Target, Response regulatory domain-containing protein from Chloroflexota: MVAYGTNRNINELQTVLIISRDVELVSLWETFFEQKNYRVVSEATAVRGLQSAQMLTPALILLNFDGSLPLEEQLEICQSVRLTTDGTLILLAPERDKLEIAKYYRAGVDEYISTPISPMALVIKCVTWLARQDWIVPRRQPIQVFV
Starting nanobody, numbered sequentially along the chain: QVQLVESGGGLVQPGGSLRLSCAASGSSGDLSMTGWYRQAPGKQRELVAHILNDERTLYADSVKGRFTISRDNAKNTVYLQMNSLKPEDTAVYYCNELTRERSGPYRYGSSRASSWGQGTQVTVSS

The two are predicted to dock like this:
């Protein structure tokens, strides 16, 4: 049985996982998320990020590409993260055309955001997604469904 | 539940090669990922490589260019070809599979985790 909203505990910190090589932006994002009472874990590589996503079950994953990876590699990472976790998947990447953006969404991204964006504006967008999760029935199934 | 059987480990000299196999039964899903992981003594298990059901791959930096993951859909088997082996590759290697069903054009249902295999030992020693 899945009960809407019954697993929430407003006093428990939710985890935000950041996957980015940009040390300075990560530091700012960590500060802003922590001020809003989130636990933050950061990883510089996709492989480390996938391991952390599996272990931590983050409520939100912020995946930041700097434009150096080919699109197909980016899409593979997005699908892998989606497969690993139910958390909200936010993708930062340079500007893309509409057909390429649709590919991100098909890979399981919840929101694509073109860079540059101010660090505070990004945190606000993420917190908005985290607030919406409290109203949406979780996609995870009751534990008995997997017997 | 997906059952996984690993094989292909062994003892090899530095610079040598091994091919690991991960045979699965009962696997299904709109999106699936089979990953090879390894655990060296006293260390945490780490992801080495994975392959999606559409055959796209991801590799840890430490093995990129030396290891190749591939899939034979007819045999429902995923392989890890390990070349130019180094002593630091010594570990127990495990495979694992995760699957999800789509619940809409841009949505996936909960993951269905497979069990882990028993592991296969790879030892690289001069």

Every structure and every outcome described here was computed, not measured, so all statements about binding are predictions.

## Trial 1: D54->P + Y108->F + G109->S

The variant combining D54->P in CDR2 with Y108->F and G109->S in CDR3 ranked far lower than the template, here the starting nanobody. In the template, D54 only grazed the target's Q79, Y108 lay against the target's R82, and G109 had no lasting contact. The variant gave no dependable placement on the target, so its new contacts can't be read. Phenylalanine keeps tyrosine's ring but loses its polar hydroxyl, which may have hurt, though the three substitutions were not separated. The template stayed unchanged.

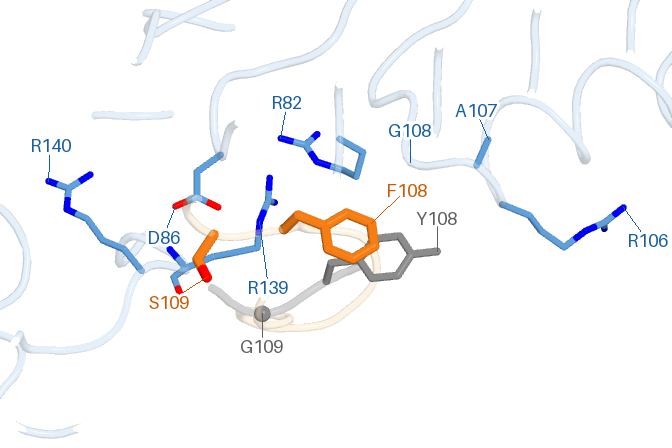
Y108->F and G109->S laid onto the template's pose, with old side chains gray, new ones orange and target residues including R82, D86 and R106 blue. The close-ups each come from a single predicted structure, whose polar contacts are dashed; the text follows the consensus of the predictions, so the two can differ.

## Trial 2: Y106->G

Y106->G, in CDR3, brought a predicted gain. The tyrosine had rested against the target's Y105 and R106. Glycine gave up that side-chain contact, and its backbone formed a hydrogen bond with the backbone of the target's R106. Glycine's small size probably let the two chains come close enough for this. The substitution was carried forward into the template.

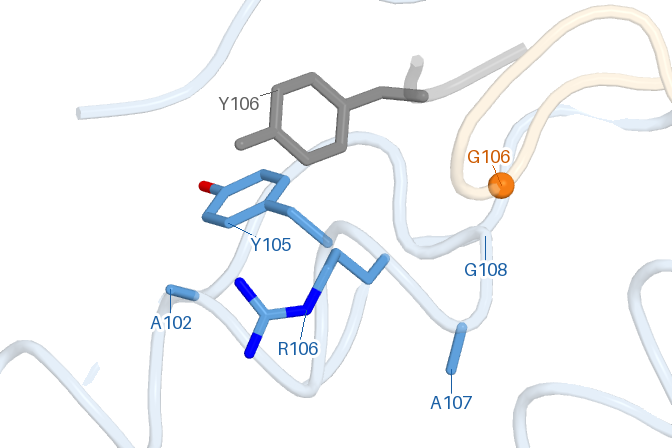
Y106->G beside the target's Y105, R106 and neighboring residues.

## Trial 3: L31->D

With L31->D, in CDR1, predicted affinity increased by a large margin. L31 had no lasting contact in the template, and D31 made only marginal contact with the target's Q79 and L83. Elsewhere, the binder's D61 gained a salt bridge with the target's R21, and the binder's Y108 a hydrogen bond to the target's Q79. A polar, charged residue may suit this lightly used edge better than a greasy one, but D31's own contacts don't account for so large a gain. D31 joined G106 in the template.

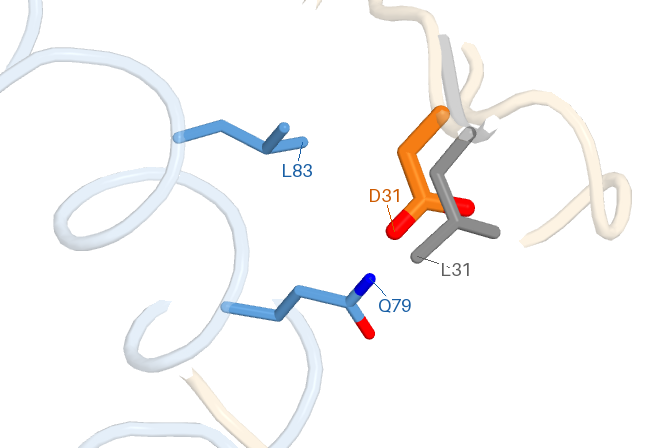
L31->D near the target's Q79 and L83.

## Trial 4: D31->T + L52->K + R112->T

Changing D31->T in CDR1, L52->K in CDR2 and R112->T in CDR3 together was predicted to be severely damaging. In the template, D31 had slight contact with the target's Q79 and L83, L52 sat against the target's E76 and Q79, and the R112 side chain hydrogen-bonded to the backbone of the target's T84. The model found no reliable pose for the variant. Threonine is much shorter than arginine, so the R112 contact may have been lost, but the blame can't be assigned to one substitution. The template was kept.

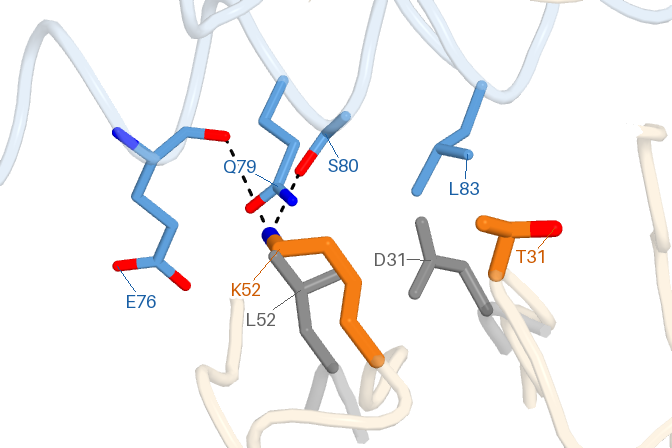
D31->T and L52->K near the target's E76, Q79, S80 and L83.

## Trial 5: L52->I + D54->T + L98->M

The variant with L52->I and D54->T in CDR2 and L98->M in CDR3 ranked lower. L52 had packed against the target's E76 and Q79; I52 moved its contact to the target's Q79, S80 and L83. D54's faint touch on Q79 disappeared, while M98 kept the same light contact with the target's L83 and T84 as L98. The binder's M33 gained packing on L83, but Y108 lost its hydrogen bond to Q79. Isoleucine's different shape may have shifted the CDR2 contact, although the combined loss has no single proven source. None of the three was retained.

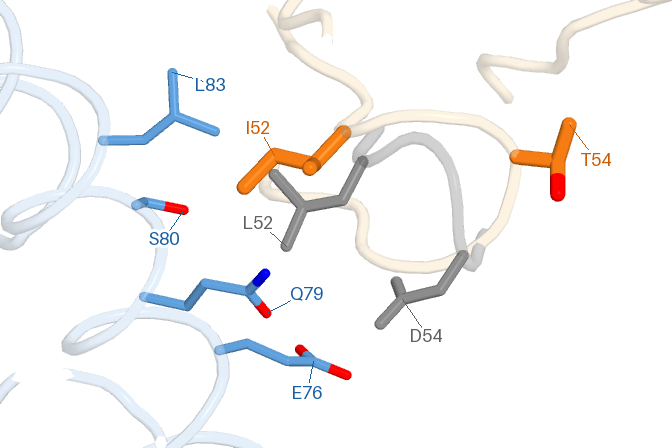
L52->I and D54->T facing the target's E76, Q79, S80 and L83.

## Trial 6: R100->K

R100->K, in CDR3, led to a large predicted loss. The arginine's side chain had hydrogen-bonded to the backbone of the target's L83, packed on L83 and formed a salt bridge with the target's D86. Lysine kept the packing and the salt bridge, and bonded instead to the backbone of the target's R82 and T85. It also lay near the like-charged R82. Since lysine preserved the positive charge, charge alone was evidently not enough, but the contacts don't explain the size of the drop. R100 remained in the template.

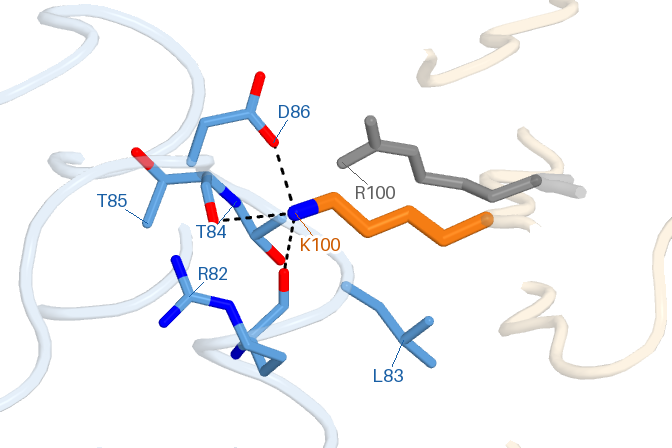
R100->K among the target's R82, L83, T84, T85 and D86.

## Trial 7: T57->D

Predicted affinity decreased with T57->D, in CDR2. T57 had lightly touched the target's E76; D57 put a second negative charge close to it. Around it, the binder's H50 lost its hydrogen bond to E76, L52 its packing on E76, and L58 its packing on the target's V47. New contacts from M33, N96 and L98 did not make up for this. Repulsion between the two acids is a likely reason. T57 stayed.

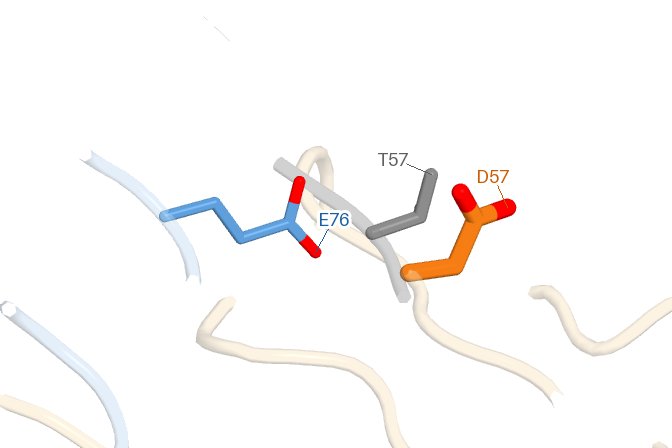
T57->D beside the target's E76.

## Trial 8: Y59->L

Y59->L, in CDR2, was predicted to be tolerated, with essentially no change in rank. Both side chains made only slight contact with the target's V47. The salt bridge between the binder's D61 and the target's R21 disappeared without a clear penalty. A side chain so little involved in the interface probably has room to vary. The template kept Y59.

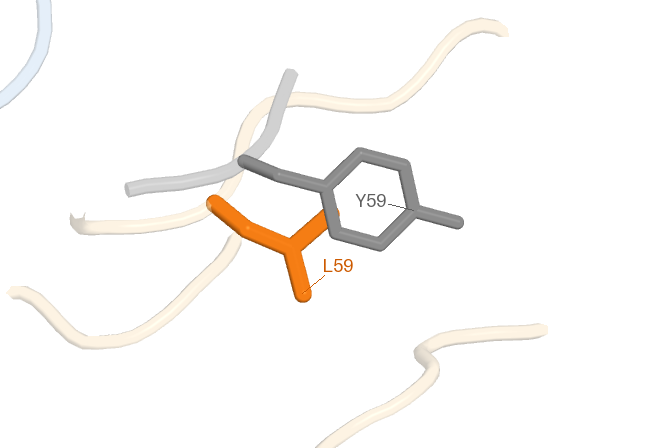
Y59->L, with no target residue close enough to be drawn.

## Trial 9: A113->Y

For A113->Y, in CDR3, the predicted ranking was about level with the template. Neither residue had a lasting contact with the target, so the added aromatic bulk probably pointed away from it. The binder's Y108 lost its hydrogen bond to the target's Q79, again without a clear cost. A113 was left in place.

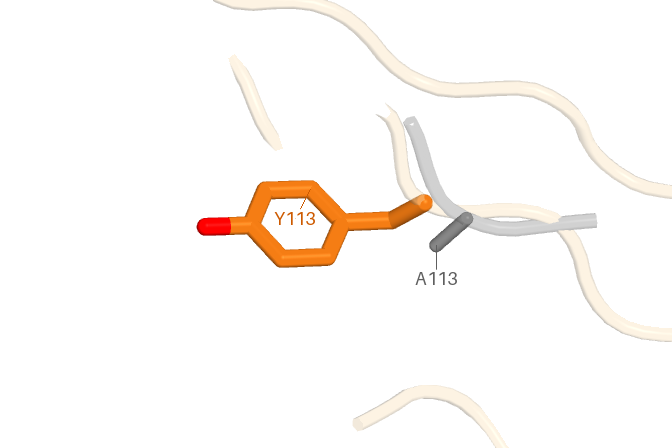
A113->Y, with no target residue near enough to be shown.

## Trial 10: M33->S + L52->F + S114->N

M33->S in CDR1, L52->F in CDR2 and S114->N in CDR3 together ranked far lower. The nanobody was modelled in a different pose. M33 had packed on the target's S80, whereas S33 just reached the target's E24. F52 left E76 and Q79 for the target's E24, L25 and L28, and N114 touched the target's T31 slightly. The larger aromatic ring at position 52 may not have fitted the original site, but this variant can't isolate its effect. The template did not change.

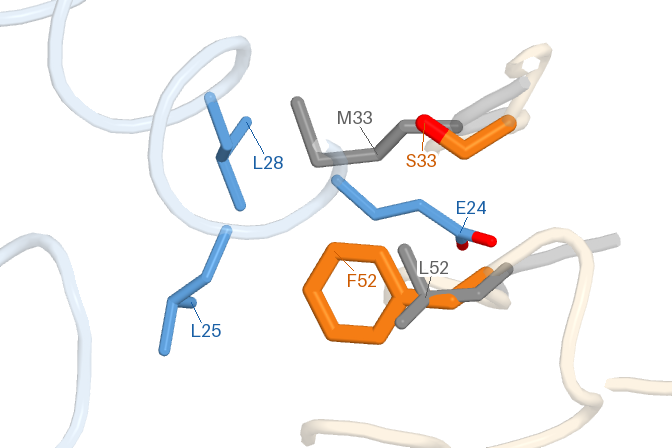
M33->S and L52->F in the new pose, with the old binder laid over it and the target's E24, L25 and L28 drawn.

## Trial 11: T57->L + L58->I + P105->L

Combining T57->L and L58->I in CDR2 with P105->L in CDR3 was predicted to be strongly damaging. L57 lost T57's light contact with the target's E76, I58 kept packing on the target's V47 but not on I77, and L105 lost a faint touch on the target's R106. The pose shifted, and H50 lost its hydrogen bonds to the target's E76 and S80. The binder's R56 gained a salt bridge with E76, yet this did not rescue the ranking. Greasy L57 may have suited the area near charged E76 poorly, though the substitutions were not tested apart. All three were dropped.

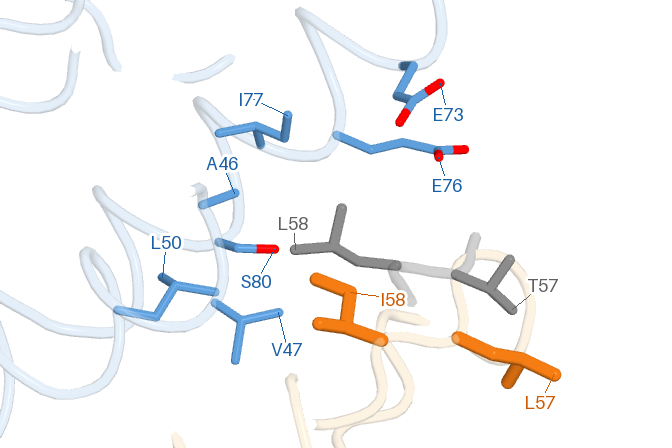
T57->L and L58->I near the target's V47, L50, E76, I77 and S80.

## Trial 12: M33->A + Y59->L + P105->D

The variant carrying M33->A in CDR1, Y59->L in CDR2 and P105->D in CDR3 ranked higher, a plain predicted gain. A33 gave up M33's packing on the target's S80 for a slight touch on L83, L59 still grazed the target's V47, and D105 lost P105's marginal contact with R106. The pose shifted so that the binder's Y37 packed on the target's Q54, and L47 and H50 on L50. Smaller A33 may have made room for this. Y59->L had been neutral alone in an earlier template, but the other two were never isolated. All three were carried forward.

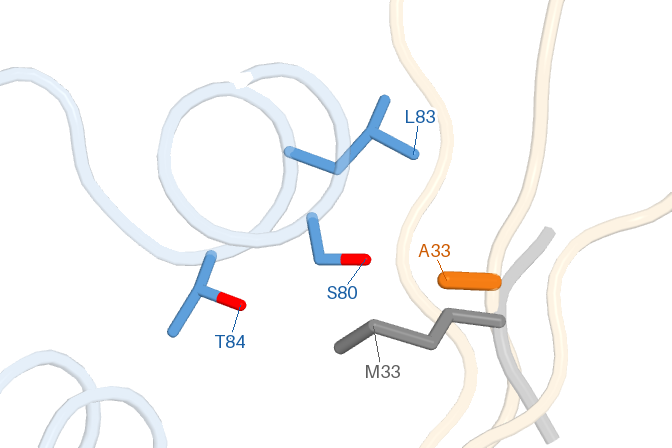
M33->A near the target's S80, L83 and T84.

## Trial 13: R102->E

R102->E, in CDR3, caused a large predicted loss, and the model reached no trustworthy placement. In the template, the R102 side chain hydrogen-bonded to the backbone of the target's R106 and packed on that residue despite their like charges. Glutamate would have offered R106 an opposite charge, so simple charge matching does not explain the result. Its shorter side chain may have failed to replace arginine's contacts. R102 was retained.

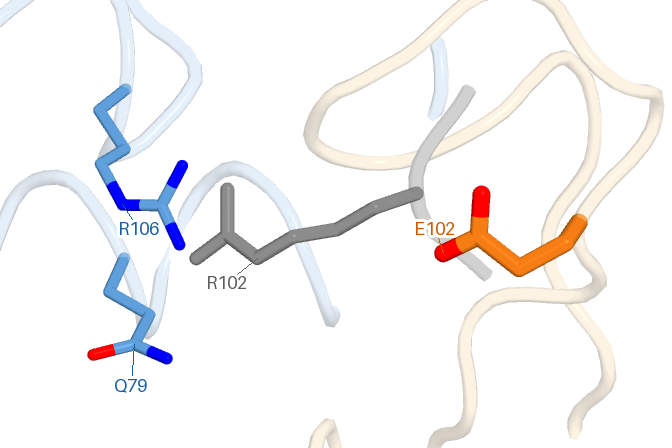
R102->E laid onto the template's pose, with the target's Q79 and R106.

## Trial 14: L58->K

L58->K, in CDR2, ranked far below the template, with no well-defined pose. L58 had packed on the target's E76, and on V47 in earlier templates. Lysine could in principle pair with E76, but its charge is probably a poor match for the greasy side of this site. The template held on to L58.

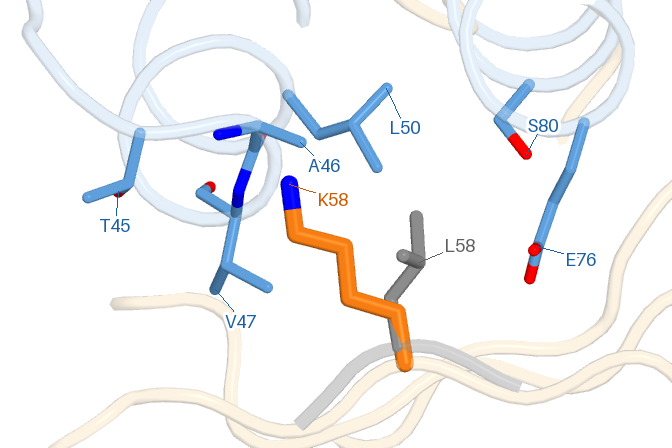
L58->K laid onto the template's pose, near the target's V47, L50 and E76.

## Trial 15: R56->G

Removing a large side chain with R56->G, in CDR2, left the predicted ranking about the same. R56 had hydrogen-bonded to the backbone of the target's E72 and to Q79, and packed on E76; G56 only skimmed E76. Meanwhile, the binder's R112 gained a hydrogen bond to the backbone of the target's L83 and packed on it, and L58 moved from E76 to A46. These new contacts probably offset the loss. R56 stayed in the template.

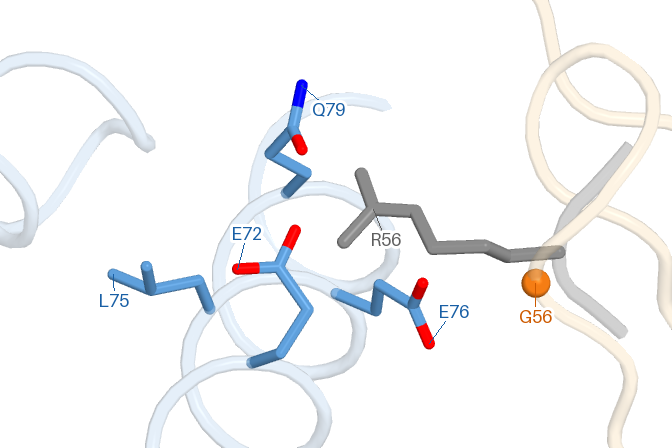
R56->G near the target's E72, L75, E76 and Q79.

## Trial 16: T99->I

T99->I, in CDR3, was predicted to be damaging. T99's light contact with the target's L83 vanished. Nearby, the binder's R102 stopped packing on the target's R106, G106 lost its backbone hydrogen bond to R106, and R112 no longer packed on D86. Isoleucine's extra greasy bulk, which found no partner on the target, may have disturbed the loop. T99 was kept.

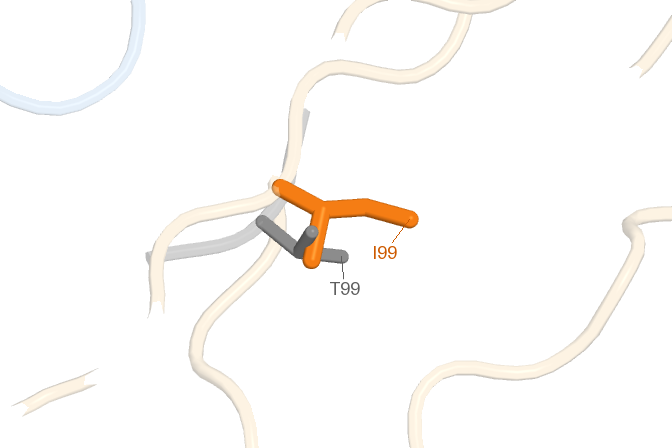
T99->I, with no target residue close enough to appear.

## Trial 17: L52->F + R112->Y + S114->K

L52->F in CDR2 with R112->Y and S114->K in CDR3 brought a large predicted loss. F52 moved from the target's E76 and Q79 to S80 and L83. Y112 still packed on the target's D86 but lost arginine's salt bridge with it, reaching P142 and I143 instead, and K114 added faint touches on P142 and Q144. The pose shifted, and H50 lost its contacts with S80. Uncharged tyrosine can't replace arginine's charge beside D86, a probable but unisolated cause. The template was unchanged.

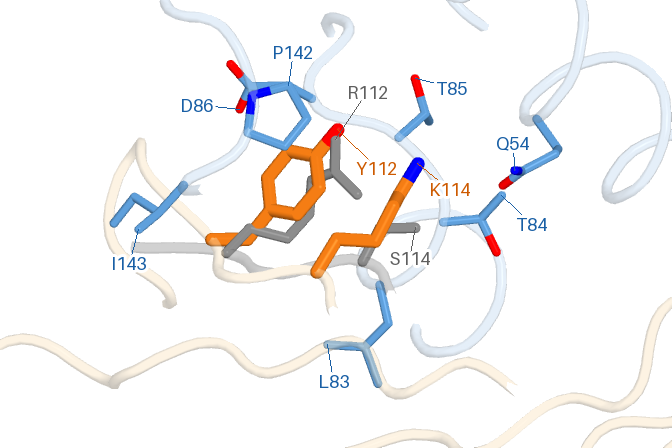
R112->Y and S114->K near the target's Q54, D86, P142 and I143.

## What this target wants from a binder

The best design overall came from M33->A + Y59->L + P105->D, added to Y106->G and L31->D. It ranked far above the starting nanobody: QVQLVESGGGLVQPGGSLRLSCAASGSSGDDSATGWYRQAPGKQRELVAHILNDERTLLADSVKGRFTISRDNAKNTVYLQMNSLKPEDTAVYYCNELTRERSGDGRYGSSRASSWGQGTQVTVSS

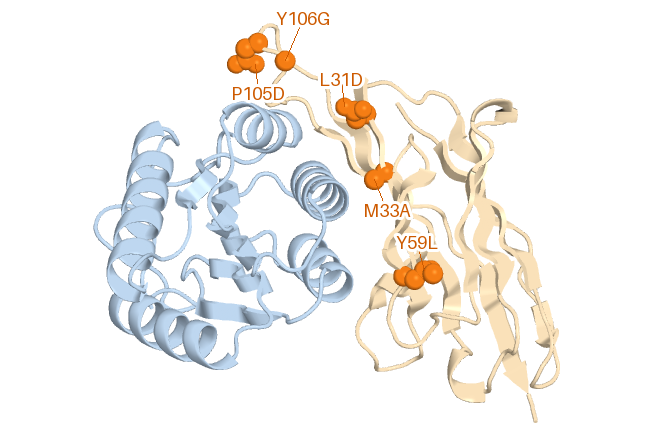
The whole final complex, with the target pale blue, the binder pale orange and the side chains that differ from the start shown as orange spheres.

The predictions favor a CDR3 that keeps arginine at positions 100 and 102, where lysine and glutamate, respectively, were costly alone. R112 also looks valuable for its salt bridge with the target's D86, but threonine and tyrosine there were tested only in combinations. Glycine at 106 is favored over tyrosine, and threonine at 99 over isoleucine.

In CDR2, the predictions favor leucine at 58 over lysine, and threonine at 57 over aspartate, which adds negative charge beside the target's E76. Leucine at 52 is the safest choice: lysine, isoleucine and phenylalanine all appeared in losing variants, though never alone. Positions 56, 59 and 113 seem more forgiving of the single substitutions tried.

In CDR1, aspartate at 31 is strongly favored over leucine. Alanine at 33 and aspartate at 105 came with a gain, but their separate effects remain unknown.

For this target, the predictions advise against giving up the CDR3 arginines, adding acid next to E76, or placing a charge at position 58.